# Refining a minibinder against a bacterial TIGR02436 family protein

The target was a bacterial protein of the TIGR02436 family, and the sequence used may represent a single domain of it.

Target sequence: MGNYELQIDYTLQIDKMKPDNVIVDKSKAFALKVIALYKKLCDKNREFVMSKQLLKSGTSIGANIKEAQQGQSKADFYAKLYISLKEASETEYWLELLHESGYIGEEEFSAIYQDCQEIIKILVAITKHRNNW

Starting minibinder, 66 residues: MSFNFNDEIIDAIYDIAADFRSDVEGIDPELAEKVKDLTKRLRADPAESFNEFLRLILESDLYRRR

The predicted pose of the binder on its target:
């Protein structure tokens, strides 16, 4: 009884509040975190070189994912998602360097690094077999 | 909600899901069955089926980093 009513109510609320796409929403949320980190690196750490690279690659992930969803062909879909994977891998590298060089602390690093790794996990799963002919 | 995938992208999602099932079938048969079930609905509701697939990937232990 309660599960039945809860299922009905949840379904109606989901239809009105449902995100457009899981990976689009995750990559946008990540991009906003990257932007916030970029501002902190500039303002507090006076670090302007690696932070700019982080900003560029970290915001490009979602841009390419959104573009893939608008593609006209299977090949375009794969190509855009693969570009996004490359940008995510680059972002991972910049985060590692910023942490290991002492610009960001462990707690801040761990949270955003985990978000980056979740996006990479999805993109690897999706693109793993694109060259398999 | 509704972003509609064209037929080419739906076909791509079918191929991706099939490859994923093949990768996980011997490792996590329950996950493989869940992916099989969602592909039955893919033509009827592509956006939701793809979202379900993405959530299954995230929830799995596959491609886990240490």
């Amino acid at each position: 009884m309660g599960n039945y009513e809860l299922q009905i109510d949840y379904t109606l609320q989901i239809d009105k509040m449902k995100p457009d796409n899981v990976i689009v929403d995750k990559s946008k949320a990540f991009a906003l975190k990257v932007i916030a980190l970029y501002k902190k690196l500039c303002d507090k750490n006076r670090e302007f070189v690696m932070s700019k690279q982080l900003l560029k690659s970290g915001t490009s992930i979602g841009a390419n994912i959104k573009e893939a969803q608008q593609g006209q062909s299977k090949a375009d879909f794969y190509a855009k998602l693969y570009i996004s994977l490359k940008e995510a891998s680059e972002t991972e590298y910049w985060l590692e360097l910023l942490h290991e060089s002492g610009y960001i602390g462990e707690e801040e690093f761990s949270a955003i690094y985990q978000d980056c790794q979740e996006i990479i996990k999805i993109l690897v799963a999706i693109t793993k077999h694109r060259n398999n002919w | 909600m509704s972003f509609n995938f064209n037929d080419e992208i739906i076909d791509a999602i079918y191929d991706i899901a099939a490859d994923f099932r093949s990768d996980v079938e011997g490792i996590d048969p329950e996950l493989a069955e869940k992916v099989k079930d969602l592909t039955k609905r893919l033509r009827a509701d592509p956006a939701e089926s793809f979202n379900e697939f993405l959530r299954l990937i995230l929830e799995s232990d596959l491609y886990r980093r240490r």

The site was mostly helical. It combined hydrophobic target residues, including V22, I23, F77, I122 and I126, with basic ones such as K74, K121 and K128. The binder faced it with helices 1 and 3 and the loops at both ends of its chain.

All structures and effects on binding were computed with a model, not measured. Each trial edited the working design, meaning the best one found up to that point. Below, residues belong to the binder unless identified as the target's.

## Trial 1: N51V

N51V ranked worse than the starting design and was dropped. In helix 3, the asparagine had touched target N21 and V22 and hydrogen-bonded to the latter's backbone. Valine rested against target D20 and V22, but its side chain could not make that bond. This loss was a likely cause, although contacts also shifted in the binder's N-terminal loop.

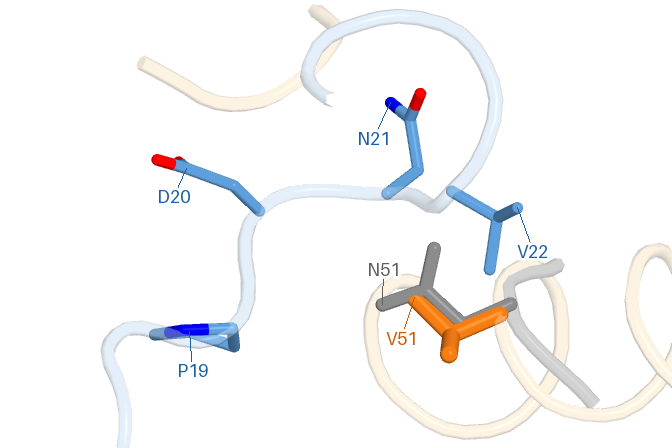
N51V near target D20, N21 and V22, with the old side chain in gray, the new one in orange and target residues in blue. Each close-up shows one of several predicted models, with close polar atoms joined by dashes; the text follows the consensus of the predictions, so the two can differ.

## Trial 2: R65E

R65E was predicted to be harmless, but brought no gain and was not kept. The arginine, in the C-terminal loop, had formed a salt bridge with target E92, whereas glutamate found no lasting partner. Since even reversing the charge made little difference, that bridge probably contributed little, as is common for ion pairs exposed to water.

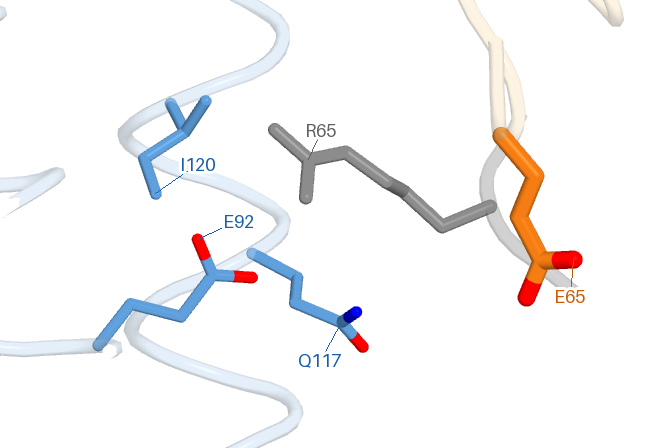
R65E with target E92, Q117 and I120.

## Trial 3: I57L

With I57L, predicted binding was far weaker, so isoleucine stayed. From helix 3, it had pressed against target K121, I122 and A125. Leucine kept the backbone hydrogen bond to target K121 but no longer nestled against that residue. The two side chains are the same size and differ in where they branch, which suggested a position sensitive to shape.

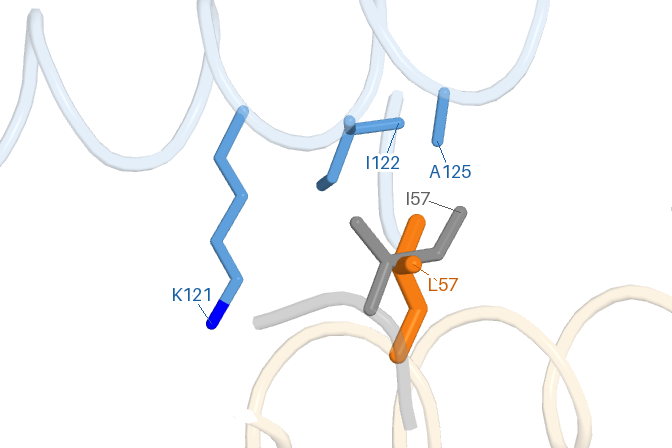
I57L beside target K121, I122 and A125.

## Trial 4: E48W, F50L and Y63M

Together, E48W, F50L and Y63M ranked far worse and were discarded. In helix 3, E48 had formed a salt bridge with target K18 and F50 had touched target I126, while Y63 in the C-terminal loop lay against target A125 and K128. The variant could not be placed reliably on the target, so its contacts were unknown. Any of the substitutions could have been responsible.

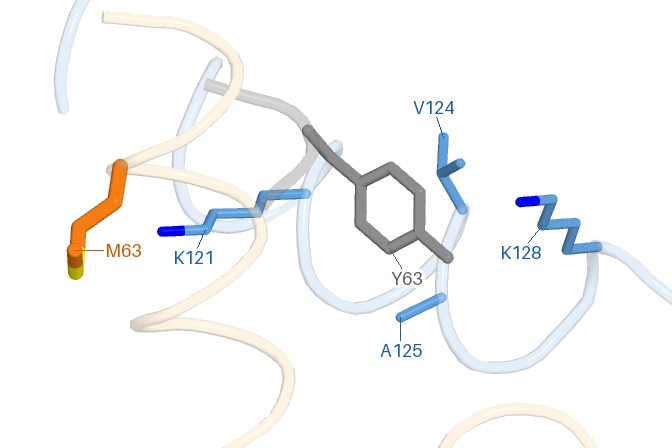
Y63M near target K121, V124, A125 and K128, with the variant laid onto the earlier design's pose.

## Trial 5: A12E

A12E was computed to be favorable and entered the working design. Alanine, in helix 1, had touched target K74 and F77. The longer glutamate stayed against target K74 and reached target Y78, forming a hydrogen bond that alanine could not offer. That bond, and a negative charge near basic residues, plausibly explained the gain. Elsewhere, F3 settled against target I23 and V24, and D15 lost its salt bridge to target K74.

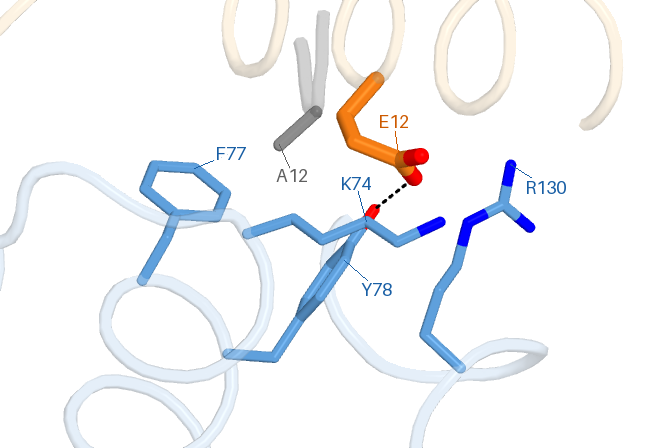
A12E among target K74, F77, Y78 and R130.

## Trial 6: I57W, L58E and Y63Q

I57W, L58E and Y63Q made the modelled interaction far weaker and were rejected. I57 and L58 had covered the area around target I122, while Y63 lay along target V124, A125 and K128. No dependable binding pose emerged for the variant. Tryptophan may have been too bulky, and glutamate may have been repelled by target E118, but neither idea was tested separately.

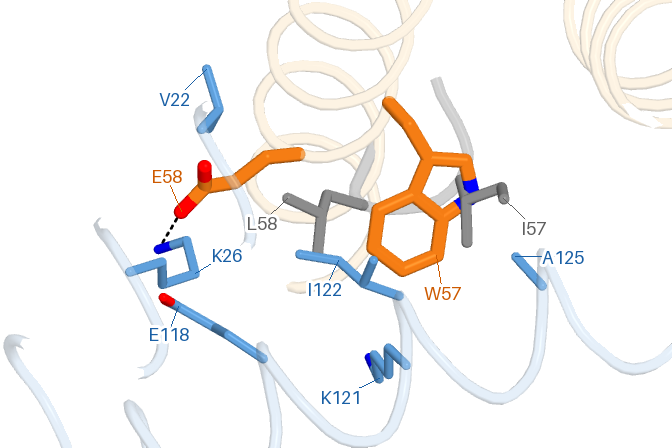
L58E and I57W with target K26, E118, K121, I122 and A125.

## Trial 7: F3Y, N4S and D23S

The combination of F3Y, N4S and D23S was predicted to be very harmful and was set aside. In the N-terminal loop, F3 had nestled among target N21, I23, V24, A68, Q69 and F77. Tyrosine touched only target N21, perhaps because its hydroxyl was costly to bury. S4 lost the backbone hydrogen bond to target Q69, and S23 in helix 1 lost the salt bridge to target K128. Each loss may have contributed.

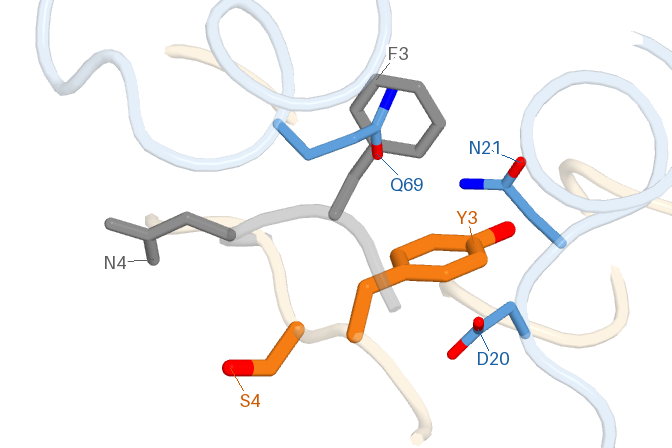
F3Y and N4S near target D20, N21 and Q69, with the old binder laid onto the new pose.

## Trial 8: F3W

F3W left predicted binding about the same, and the working design kept phenylalanine. Tryptophan preserved the contacts with target N21, A68, Q69 and F77, while exchanging target I23 and V24 for target I65. This patch apparently had room for a larger aromatic ring, with the gains and losses roughly cancelling.

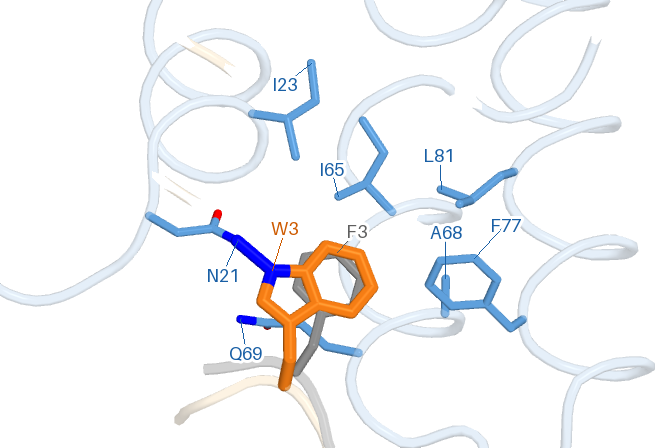
F3W among target N21, I23, I65, A68, Q69 and F77.

## Trial 9: E12D, L54A and R66L

A variant carrying E12D, L54A and R66L ranked far worse and went no further. D12 retained the hydrogen bond to target Y78 and formed a salt bridge with target K74. Terminal position 66 had no stable contact before or after. In helix 3, shrinking L54 to alanine kept target V22 within reach but traded target I23 for target I122. Lost hydrophobic bulk there was a reasonable suspect, though the trial did not isolate it.

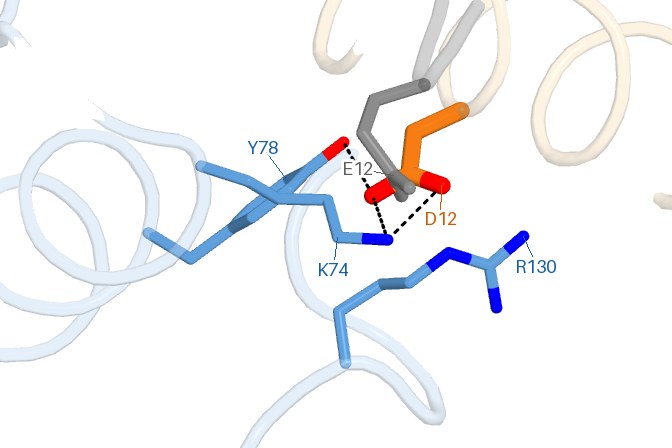
E12D beside target K74, Y78 and R130.

## Trial 10: F3W, D19T and I57V

With F3W, D19T and I57V, the modelled interaction got stronger, and all three edits were carried forward. W3 hydrogen-bonded to target N21 while lying against target A68, Q69 and F77. T19, in helix 1, touched target H129 as aspartate had. V57 met target K121 and A125, with a backbone hydrogen bond to the lysine, and nearby F50 and L54 gained contact with target I126.

Valine shares the beta branching of isoleucine, which may explain why it was accommodated where leucine was not. No single edit could take the credit, however, and F3W alone had made little difference.

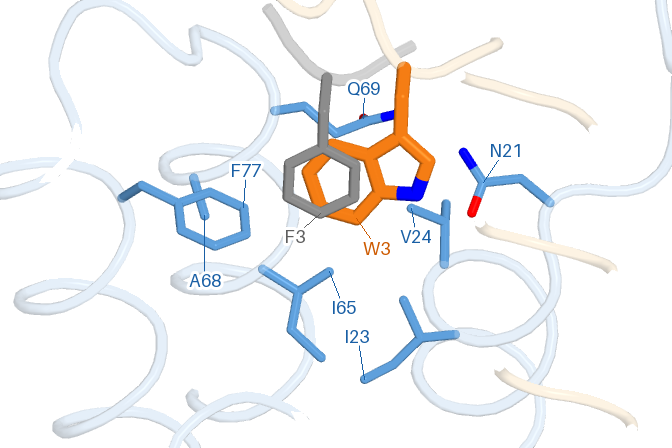
F3W with target N21, I23, V24, A68, Q69 and F77.

## Trial 11: M1Q, E12Y and L58Y

M1Q, E12Y and L58Y were computed to be strongly unfavorable as a set and were not adopted. In the working design, E12 by now formed salt bridges with target K74 and R130 and hydrogen bonds with target Y78 and H129. Tyrosine replaced these with aromatic contacts and a hydrogen bond to the backbone of target I126. Q1 gained a backbone hydrogen bond to target Q69, and Y58 kept leucine's contacts while bonding to target K26. The new bonds may not have repaid the lost charge pairing, or Y58 may have been too large.

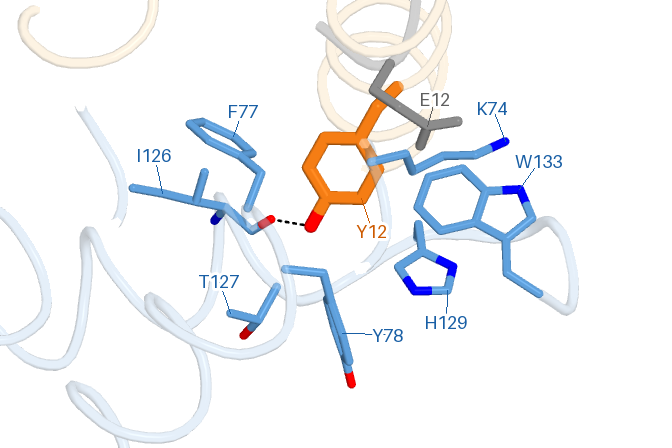
E12Y among target K74, F77, Y78, I126, H129 and W133.

## Trial 12: E8Y, D15M and N51L

After E8Y, D15M and N51L, predicted binding was much weaker, so the working design stood. E8, in helix 1, had touched target S73 and K74 and hydrogen-bonded to the lysine's backbone, whereas tyrosine only grazed that area. M15 preserved the contact with target H129. L51 gave up hydrogen bonds to the backbone of target D20 and V22, echoing trial 1. The polar losses at positions 8 and 51 seemed the likeliest causes.

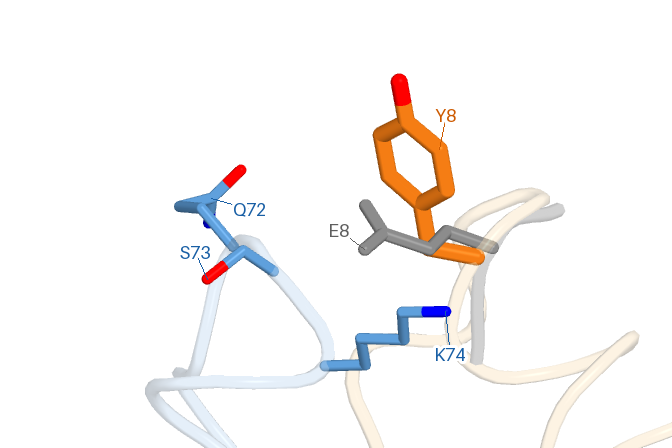
E8Y near target Q72, S73 and K74.

## Trial 13: E12W

E12W was predicted to be harmful and was dropped. Tryptophan leaned against target K74, L81, I126 and W133, but made none of glutamate's salt bridges or hydrogen bonds. As a lone edit, it gave cleaner evidence than trial 11 that this polar network was probably worth more than added hydrophobic contact.

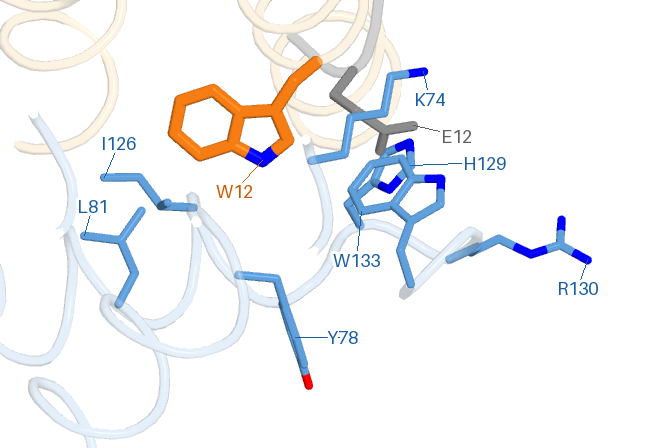
E12W with target K74, Y78, L81, I126, R130 and W133.

## Trial 14: E12L and N51K

Pairing E12L with N51K made the modelled interaction far weaker, and neither edit was kept. Leucine touched target K74 and F77 without replacing glutamate's polar bonds. Lysine merely brushed target P19 and N21, losing asparagine's hold on the target backbone. Other single edits had already shown both positions to be sensitive, so both probably contributed.

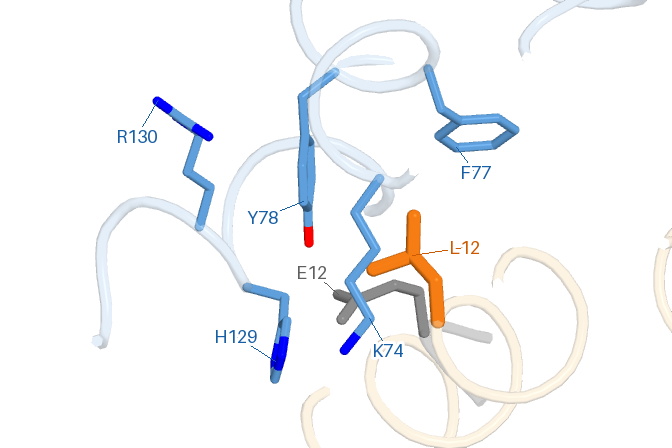
E12L beside target K74, F77, Y78, H129 and R130.

## Trial 15: M1Q and I9M

M1Q and I9M ranked better together and joined the working design. M1 had only skimmed target N21 and Q69, whereas Q1 made backbone hydrogen bonds to both. In helix 1, M9 touched target K74 and F77 as isoleucine had, and neighboring E8 exchanged its hydrogen bond to target K74 for a salt bridge. A better anchored terminus or the fit of a more flexible methionine could have helped, but their effects could not be separated.

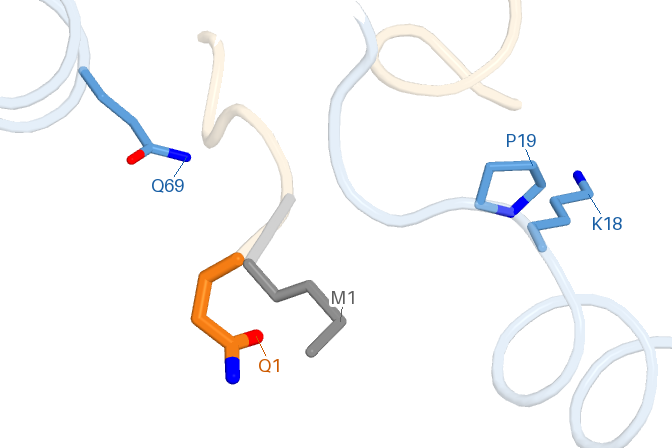
M1Q near target K18, P19 and Q69.

## Trial 16: E12D, D15L and I27S

E12D, D15L and I27S, all in helix 1, were computed to be roughly neutral and were not carried forward. The shorter D12 lost the salt bridge to target R130 but kept the one to target K74, along with hydrogen bonds to target Y78 and H129. L15 still touched target H129, and position 27 had no lasting target contact in either form. Aspartate thus seemed adequate, hinting that the drop in trial 9 came from its companion edits.

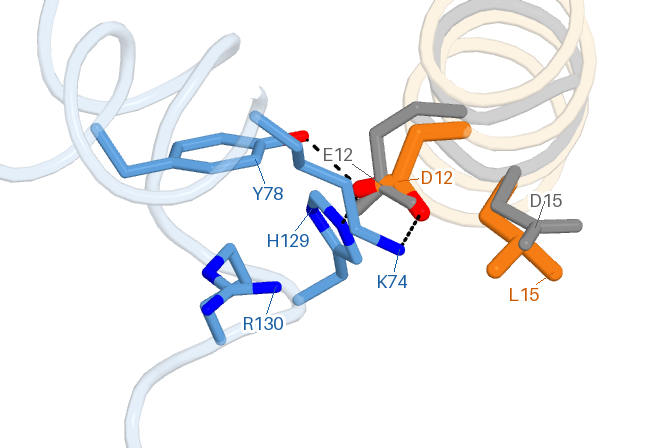
E12D and D15L with target K74, Y78, H129 and R130.

## Trial 17: K34Q and L62V

With K34Q and L62V, the variant ranked about the same, leaving the working design unchanged. Position 34, in helix 2, engaged the target with neither side chain. In the C-terminal loop, leucine and valine alike only brushed target K121. These edits probably had too little contact with the target to matter.

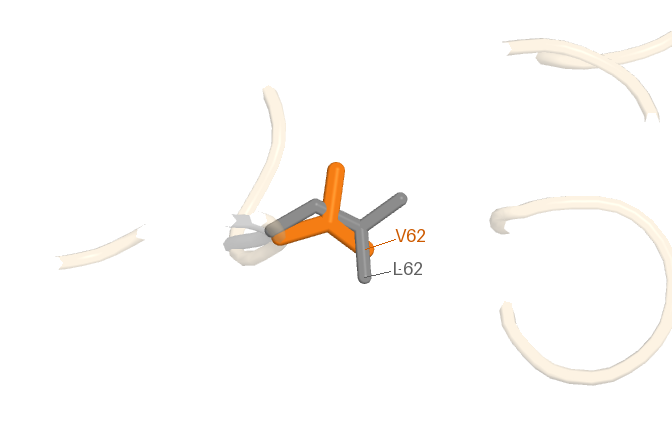
L62V, with no target residue close enough to be drawn.

## The final design and what the target favored

The best design came from trial 15 and ranked far better than the start. It carried M1Q, F3W, I9M, A12E, D19T and I57V.

Final sequence: QSWNFNDEMIDEIYDIAATFRSDVEGIDPELAEKVKDLTKRLRADPAESFNEFLRLVLESDLYRRR

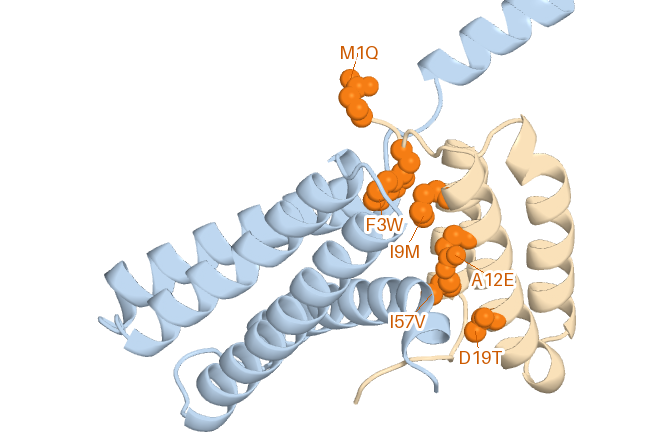
The final complex, with the target in pale blue, the binder in pale orange and side chains that differ from the start as orange spheres.

The predictions favored a hydrophobic face on helix 3, with F50, L54, V57 and L58 together covering target V22, I23, I122, A125 and I126. Position 57 appeared to need a beta-branched side chain, either valine or isoleucine. Around target F77, they favored phenylalanine or tryptophan at position 3 and a hydrophobic residue at position 9, where methionine ranked better in combination with Q1.

They also favored two polar anchors: an acidic residue at position 12, facing target K74, Y78, H129 and R130, and asparagine at position 51, bonding to the backbone of target V22. E8, D23 and Y63 seemed worth preserving for their contacts with target K74 or K128, although they were changed only in groups. Positions 15, 27, 34, 62 and 65 tolerated the substitutions in the neutral variants.

The clearest predicted liabilities were leucine at position 57, large uncharged residues at position 12, and losing the asparagine at position 51. Combined edits gave less certain warnings against tyrosine at position 3, alanine at 54, tryptophan at 57, and glutamate or tyrosine at 58.